The target was a tautomerase family protein.

Target sequence: MPLIRISLSDSYQQETIDLVSSAIHQALIDVFRIPKDDYFHIIECLNEKYLKYPETYLGIKHSSKIVYIHIFAAKGRTIKQKKLLYKAITDNINADASIPPNEVIILLNEIEGKENWSFGNGAIQNPKHI

Starting antibody Fv, numbered sequentially along each chain: VH: EVKLEESGAELVRPGASVTLSCAASGYTFTDYLIHWVKQPPVGGLEWIGTLLAEKDIPAYNQNFKGRATLTADKSSSTAYMELRSLTSEDSAVYYCTRGERSKGEKPTAYRFAYWGQGTSVTVSS VL: DIQMTQSPSSLSASLGGKVTITCQSSQDIGKYLGWYQHKPGKGPRLLIHYADKLAPDIPSRFSGSGSGRDYSFSISNLEPEDTATYYCLQKYEGPLTFGAGTKLELK

Here is the predicted structure of the unmutated complex.
Amino acid sequence: MPLIRISLSDSYQQETIDLVSSAIHQALIDVFRIPKDDYFHIIECLNEKYLKYPETYLGIKHSSKIVYIHIFAAKGRTIKQKKLLYKAITDNINADASIPPNEVIILLNEIEGKENWSFGNGAIQNPKHI
Amino acid sequence: EVKLEESGAELVRPGASVTLSCAASGYTFTDYLIHWVKQPPVGGLEWIGTLLAEKDIPAYNQNFKGRATLTADKSSSTAYMELRSLTSEDSAVYYCTRGERSKGEKPTAYRFAYWGQGTSVTVSS
Amino acid sequence: DIQMTQSPSSLSASLGGKVTITCQSSQDIGKYLGWYQHKPGKGPRLLIHYADKLAPDIPSRFSGSGSGRDYSFSISNLEPEDTATYYCLQKYEGPLTFGAGTKLELK
């Protein structure tokens, strides 16, 4: 069920972008235990002039290689699960797409209640999974 | 036991193409990436690219993009690299190596622990 | 691309001795560096990963250290089997890049 928005430079090759998307999805399967077919990704490939970032934030360096990841997921995961997810996403992206770990920024937005989602037909659905 | 078995030595003419193979065993082939590395007779090792076997997604070092093609046959657990338009500078030993896991387990700290024995390619006029 | 400057290019050492090899990266690589032993006719052998972690089944006489841009690799109590070429590899950012190698001979 989670919806993921990925924002990164259009200087990345399409194949690299596909590896990033796959890496994130695998981390969600492994750590958040989502069904493999719950693959909802929006990928925004932007000219570098539209990607703004601090060159150093909290001692962490960033560049035009930055990858912004917004995750909209159902409420209920623990802090330990969230820490494991952030690590898994970052490690998978580095392993699969060769992007430096410091370039990966993750924001997790939790949504309470299935009434805050609609997967089509203008209706609230009752999926059998969280 | 994880094993990567590479194809035999190749002697080829300039301008030709060659396809090298890397047969994997001892693990689930589609769970990992396969990387290819060039060792010229003089100089250091050079990374060529990677393939996510599960989804057939390659990524290339820019130096090899357009000349190298990475593919896999899932049914035989075999990765392939085709090199085209060969020159004497392509004379080298070529290795395959298993990259990071792509699914199912936590990433391990032991990156590139398993390598093939290498395939010698000689380009002569 | 990240350049890895490895030194020395070659060295000779005595059995039972110690050697140290260095790699300097062109930028901070966050300890995403491995050390490999390579012998002719065989694939490279992973010795050290994440700059300072011993790989499985590797004797503790092999060691690594460093951070940022500066990394070191040492072999103590040298044995005849240590005759090989040694490489560092950065895995921080693609394209993945190796040092030029260090040829070690034992006398």

Every structure and binding effect described here is a computational prediction, not a measurement.

## Heavy-chain S102→L

The first candidate changed a CDR-H3 serine that only grazed target Q26. In predicted binding, the advantage went to the starting design, which remained the baseline.

Leucine brushed target Q26 and D96. Elsewhere, heavy-chain K106 gained a salt bridge to target D96, and light-chain K91 a hydrogen bond to the backbone of target A95. These gains did not explain the setback.

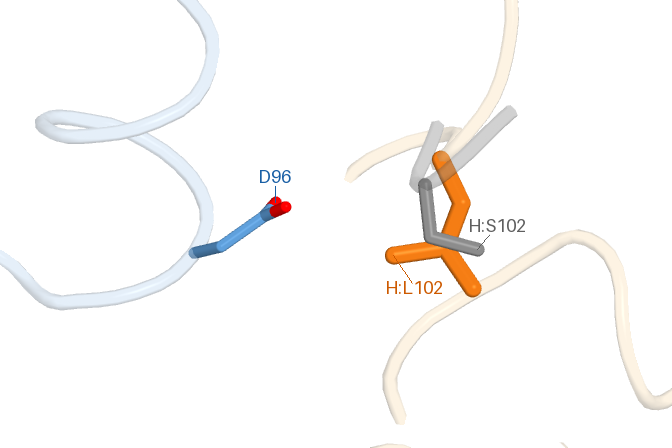
Heavy-chain S102→L near target D96, with the old side chain in gray, the new one in orange and the target in blue. The close-ups each come from a single predicted structure, whose polar contacts are dashed; the text follows the consensus of the predictions, so the two can differ.

## Light-chain G94→N

In CDR-L3, G94 made a backbone-to-backbone hydrogen bond with target S98. With asparagine there, predicted binding deteriorated sharply from the baseline.

The candidate could not be placed on the target with confidence. Glycine fits tight spaces and allows backbone angles that other residues resist, and either property may have mattered here.

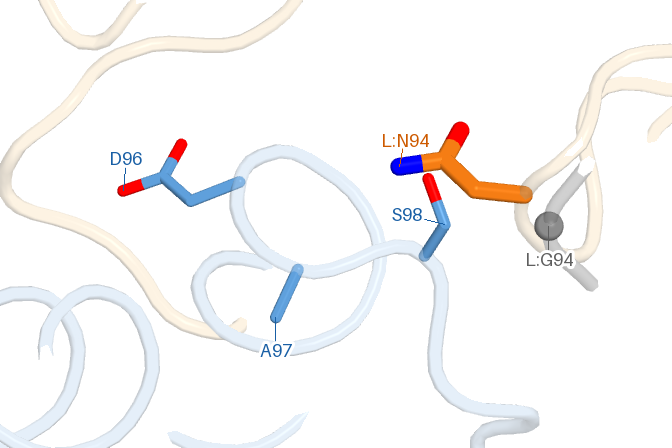
Light-chain G94→N, overlaid on the baseline's pose, with target D96, A97 and S98.

## Heavy-chain P58→A

P58, in CDR-H2, made only glancing contact with target E15. The computed effect of alanine on binding was favorable, and the substitution joined the baseline.

Alanine touched target E15 just as lightly, so the contacts offered no explanation. Removing proline's ring may have let the neighboring backbone settle more comfortably.

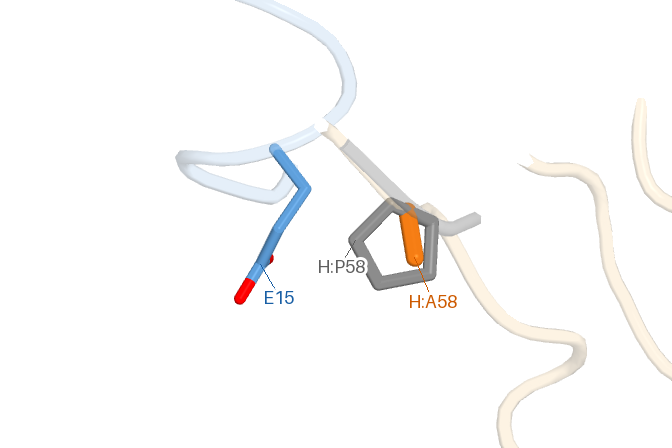
Heavy-chain P58→A beside target E15.

## Heavy-chain T50→D

T50, also in CDR-H2, lay just within reach of target L19 and D96. With aspartate in place, the target was predicted to be engaged far worse than by the baseline.

No reliable pose emerged. A negative charge between a hydrophobic leucine and another aspartate would probably be costly, losing water and meeting repulsion in return.

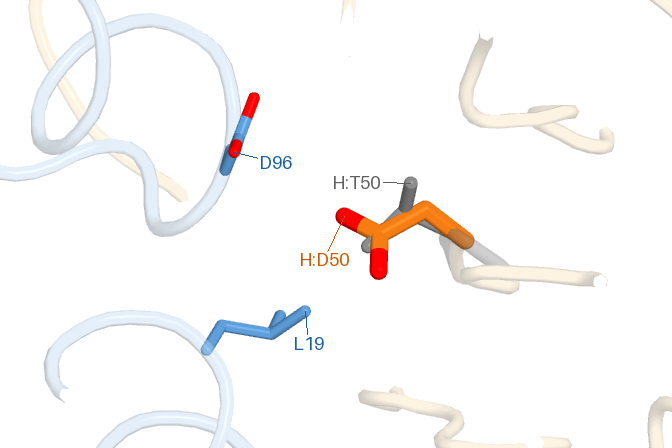
Heavy-chain T50→D, overlaid on the baseline's pose, with target L19 and D96.

## Light-chain Y92→W

This CDR-L3 tyrosine rested against target P100 and P101, and hydrogen-bonded to target N102 through its side chain and to target N94 through its backbone. Against the baseline, the tryptophan candidate had the advantage in modelled binding and was carried forward.

Tryptophan kept the backbone bond and the proline contacts, and traded the hydrogen bond to target N102 for packing. Aromatic rings sit well against prolines, and the broader ring likely covered this patch better.

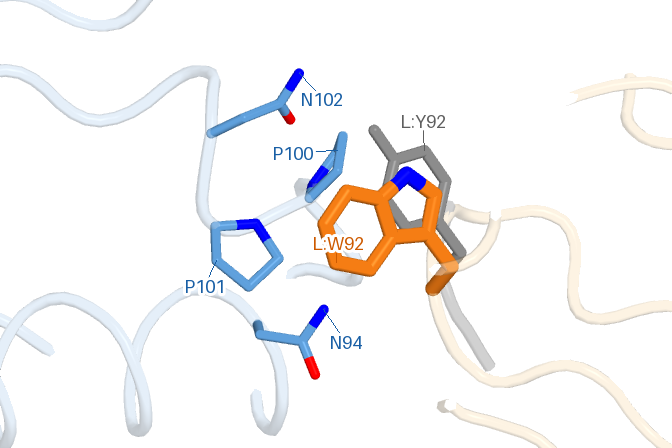
Light-chain Y92→W with target N94, P100, P101 and N102.

## Heavy-chain S102→F

The CDR-H3 serine at the fringe of target Q26 was next replaced by phenylalanine. Predicted binding held steady, and the baseline kept its serine.

The ring found no lasting contact with the target, although heavy-chain I57 picked up packing against target E15. Bulk here seemed to offer nothing, and the contacts did not reveal why leucine had fared worse.

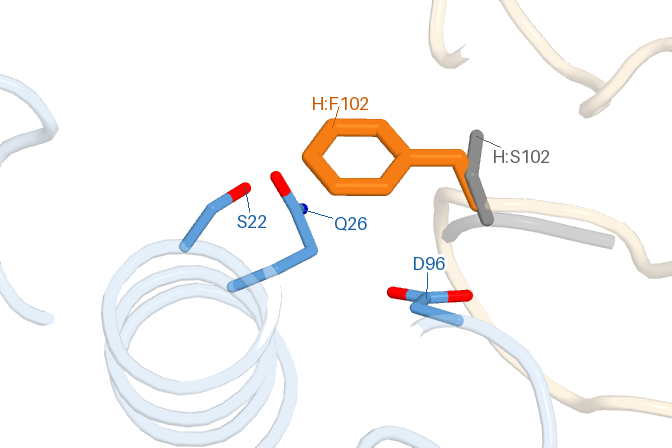
Heavy-chain S102→F with target S22, Q26 and D96.

## Light-chain Y32→K

In CDR-L1, Y32 lay against target N94 and P101. The predicted effect of lysine on binding was unfavorable, so tyrosine stayed.

Lysine merely skimmed the same residues. A flexible, charged chain was probably a poor stand-in for a flat ring against the target's proline.

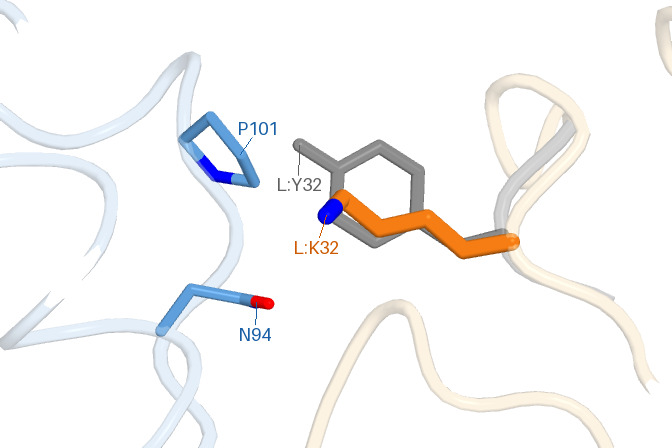
Light-chain Y32→K beside target N94 and P101.

## Heavy-chain K55→R

K55, in CDR-H2, had only faint contact with target S22. With arginine in place, the target was predicted to be engaged about as well as by the baseline, which was left unchanged.

Arginine formed a hydrogen bond to target S22. Such a bond may do little more than replace one with water, which could account for the tie.

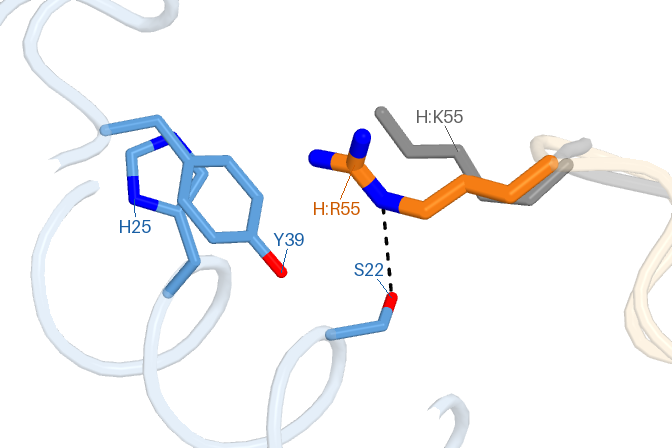
Heavy-chain K55→R with target S22, H25 and Y39.

## Light-chain G94→Q

Glutamine replaced the CDR-L3 glycine whose backbone paired with that of target S98. In computed binding, the baseline won by a wide margin.

Glutamine kept that bond, packed against target A97 and S98, and hydrogen-bonded to target T16 and the backbone of A97. Heavy-chain I57 also gained contact with target E15. However, heavy-chain Q62 lost its hydrogen bond to target Q13, and light-chain E93 its packing against target K65. Together with the asparagine result, this suggested that fitting a side chain here strained the loop or shifted the interface.

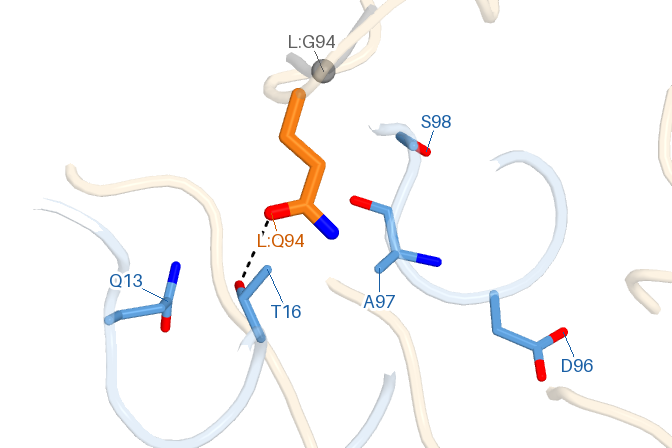
Light-chain G94→Q with target Q13, T16, D96, A97 and S98.

## Light-chain K91→A

In the baseline's CDR-L3, K91 hydrogen-bonded through its backbone to target N94, and through its side chain to the backbone of target N94 and A95. With alanine, predicted binding deteriorated, and the substitution was dropped.

Alanine kept only the bond from its own backbone. In the heavy chain, E100, K103 and K106 lost contacts with target A95, Q26 and N92, respectively, while R101 gained a salt bridge to target D96 and I57 met target E15. So small a side chain may have left CDR-H3 less well supported.

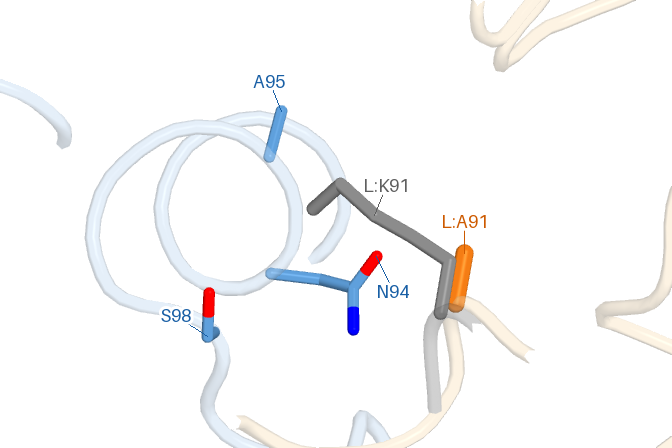
Light-chain K91→A with target N94, A95 and S98.

## Light-chain E93→P

E93, in CDR-L3, leaned on target K65 and P100 and formed a salt bridge with that lysine. Proline's modelled effect on binding was strongly unfavorable, and the baseline stood.

The candidate's position on the target was uncertain. Proline removes the charge and restricts the backbone, and either change could have upset a loop that relied on backbone hydrogen bonds.

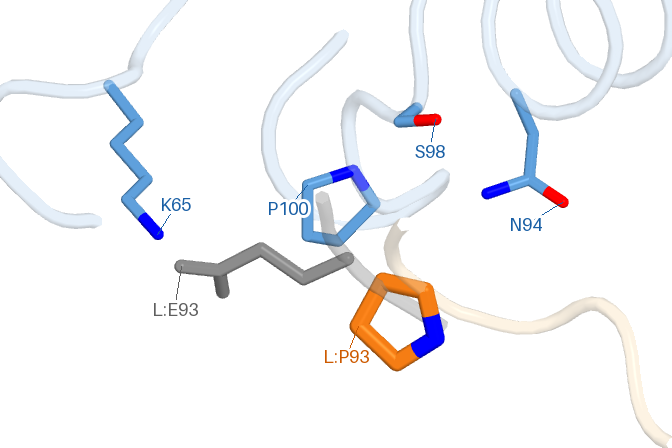
Light-chain E93→P, overlaid on the baseline's pose, with target K65, N94, S98 and P100.

## Heavy-chain L52→E

L52, in CDR-H2, nestled against target L19. With glutamate in place, the target was expected to be engaged less well than by the baseline, so leucine remained.

Glutamate still packed against target L19. The trouble was probably chemical, since a carboxylate is a poor partner for a hydrophobic side chain even when it fits.

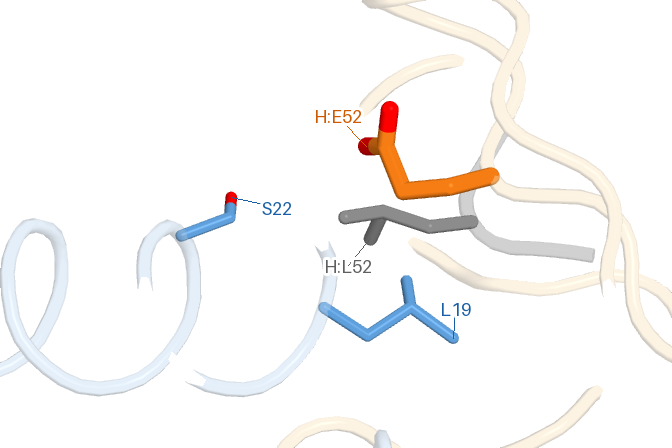
Heavy-chain L52→E beside target L19 and S22.

## Heavy-chain I57→H

In the same loop, I57 sat against target D18 and L19. Between the histidine candidate and the baseline, predicted binding favored the baseline.

Histidine held on to target D18 but not L19, and heavy-chain Q62, E100 and K103 lost their respective contacts with target Q13, A95 and Q26. Again, target L19 seemed to prefer an aliphatic neighbor to a polar one.

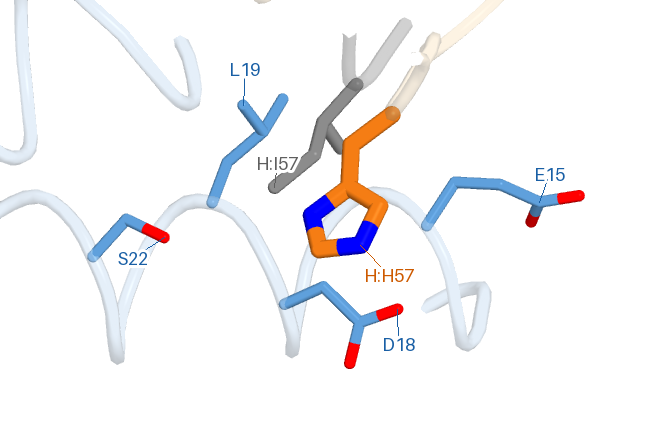
Heavy-chain I57→H with target E15, D18, L19 and S22.

## Light-chain K91→V

Valine replaced the CDR-L3 lysine that hydrogen-bonded to target N94 and A95. Predicted binding improved, and this candidate became the baseline.

Like alanine, valine kept only its backbone bond to target N94, so lysine's side-chain bonds appeared dispensable. This time, the only loss elsewhere was the packing of heavy-chain K106 against target N92. Valine's branched bulk may have supported the surrounding loops better than alanine, without the cost of tucking away a charge.

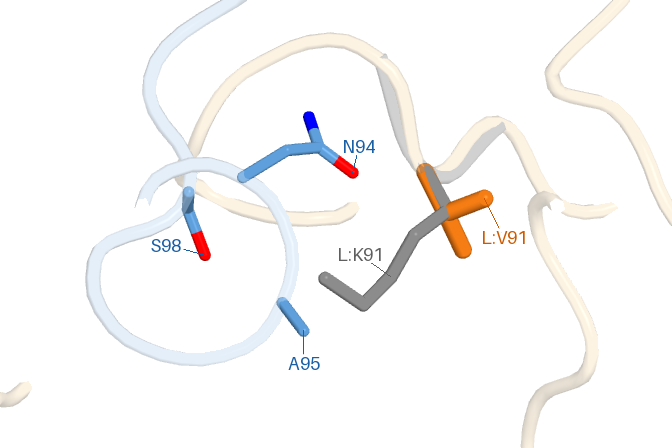
Light-chain K91→V with target N94, A95 and S98.

## Heavy-chain L33→A

In CDR-H1, L33 pressed against target D96. The computed effect of alanine on binding was unfavorable, and leucine was retained.

Alanine made no consistent contact with the target, most likely because it was too short to reach.

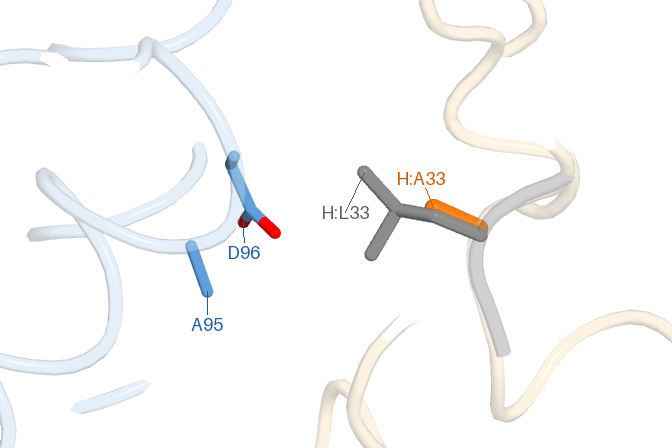
Heavy-chain L33→A near target A95 and D96.

## The resulting design

The best design combined heavy-chain P58→A with light-chain Y92→W and K91→V. It was predicted to bind far better than the starting antibody, and its interface was modelled with confidence.

Final sequence: VH: EVKLEESGAELVRPGASVTLSCAASGYTFTDYLIHWVKQPPVGGLEWIGTLLAEKDIAAYNQNFKGRATLTADKSSSTAYMELRSLTSEDSAVYYCTRGERSKGEKPTAYRFAYWGQGTSVTVSS VL: DIQMTQSPSSLSASLGGKVTITCQSSQDIGKYLGWYQHKPGKGPRLLIHYADKLAPDIPSRFSGSGSGRDYSFSISNLEPEDTATYYCLQVWEGPLTFGAGTKLELK

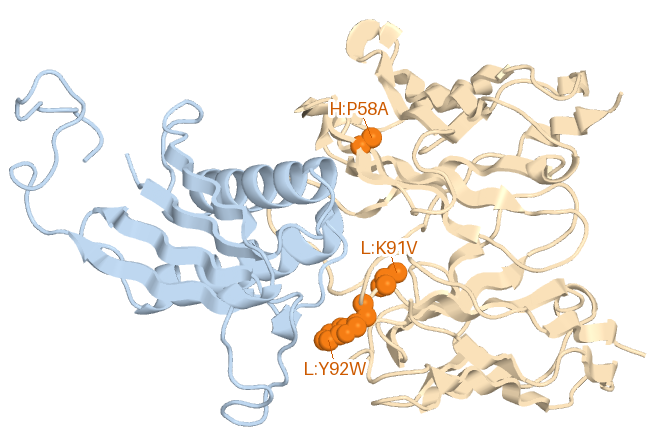
The whole final complex, with the target in pale blue, the antibody in pale orange and the substituted side chains as orange spheres.

## What this target wanted

The predictions favored a CDR-L3 fitted closely to the target's N94 to N102 stretch, with backbone hydrogen bonds from light-chain positions 91, 92 and 94. Of the residues tried there, valine did best at 91, tryptophan at 92 and glycine at 94, with glutamate at 93 facing target K65. An aromatic ring at light-chain 32 helped cover the target's proline patch.

On the heavy chain, they favored aliphatic side chains at 52 and 57 around target L19, leucine's reach at 33 toward target D96, and alanine over proline at 58. In the final model, heavy-chain K65 met target Q13 and E15, and CDR-H3 met target Q26, D30, N92, N94 and A95, though the residues responsible were never varied.

The predictions weighed most heavily against asparagine or glutamine at light-chain 94, proline at light-chain 93 and aspartate at heavy-chain 50. They also disfavored polar replacements beside target L19, and gave no reward for larger side chains at heavy-chain 55 or 102.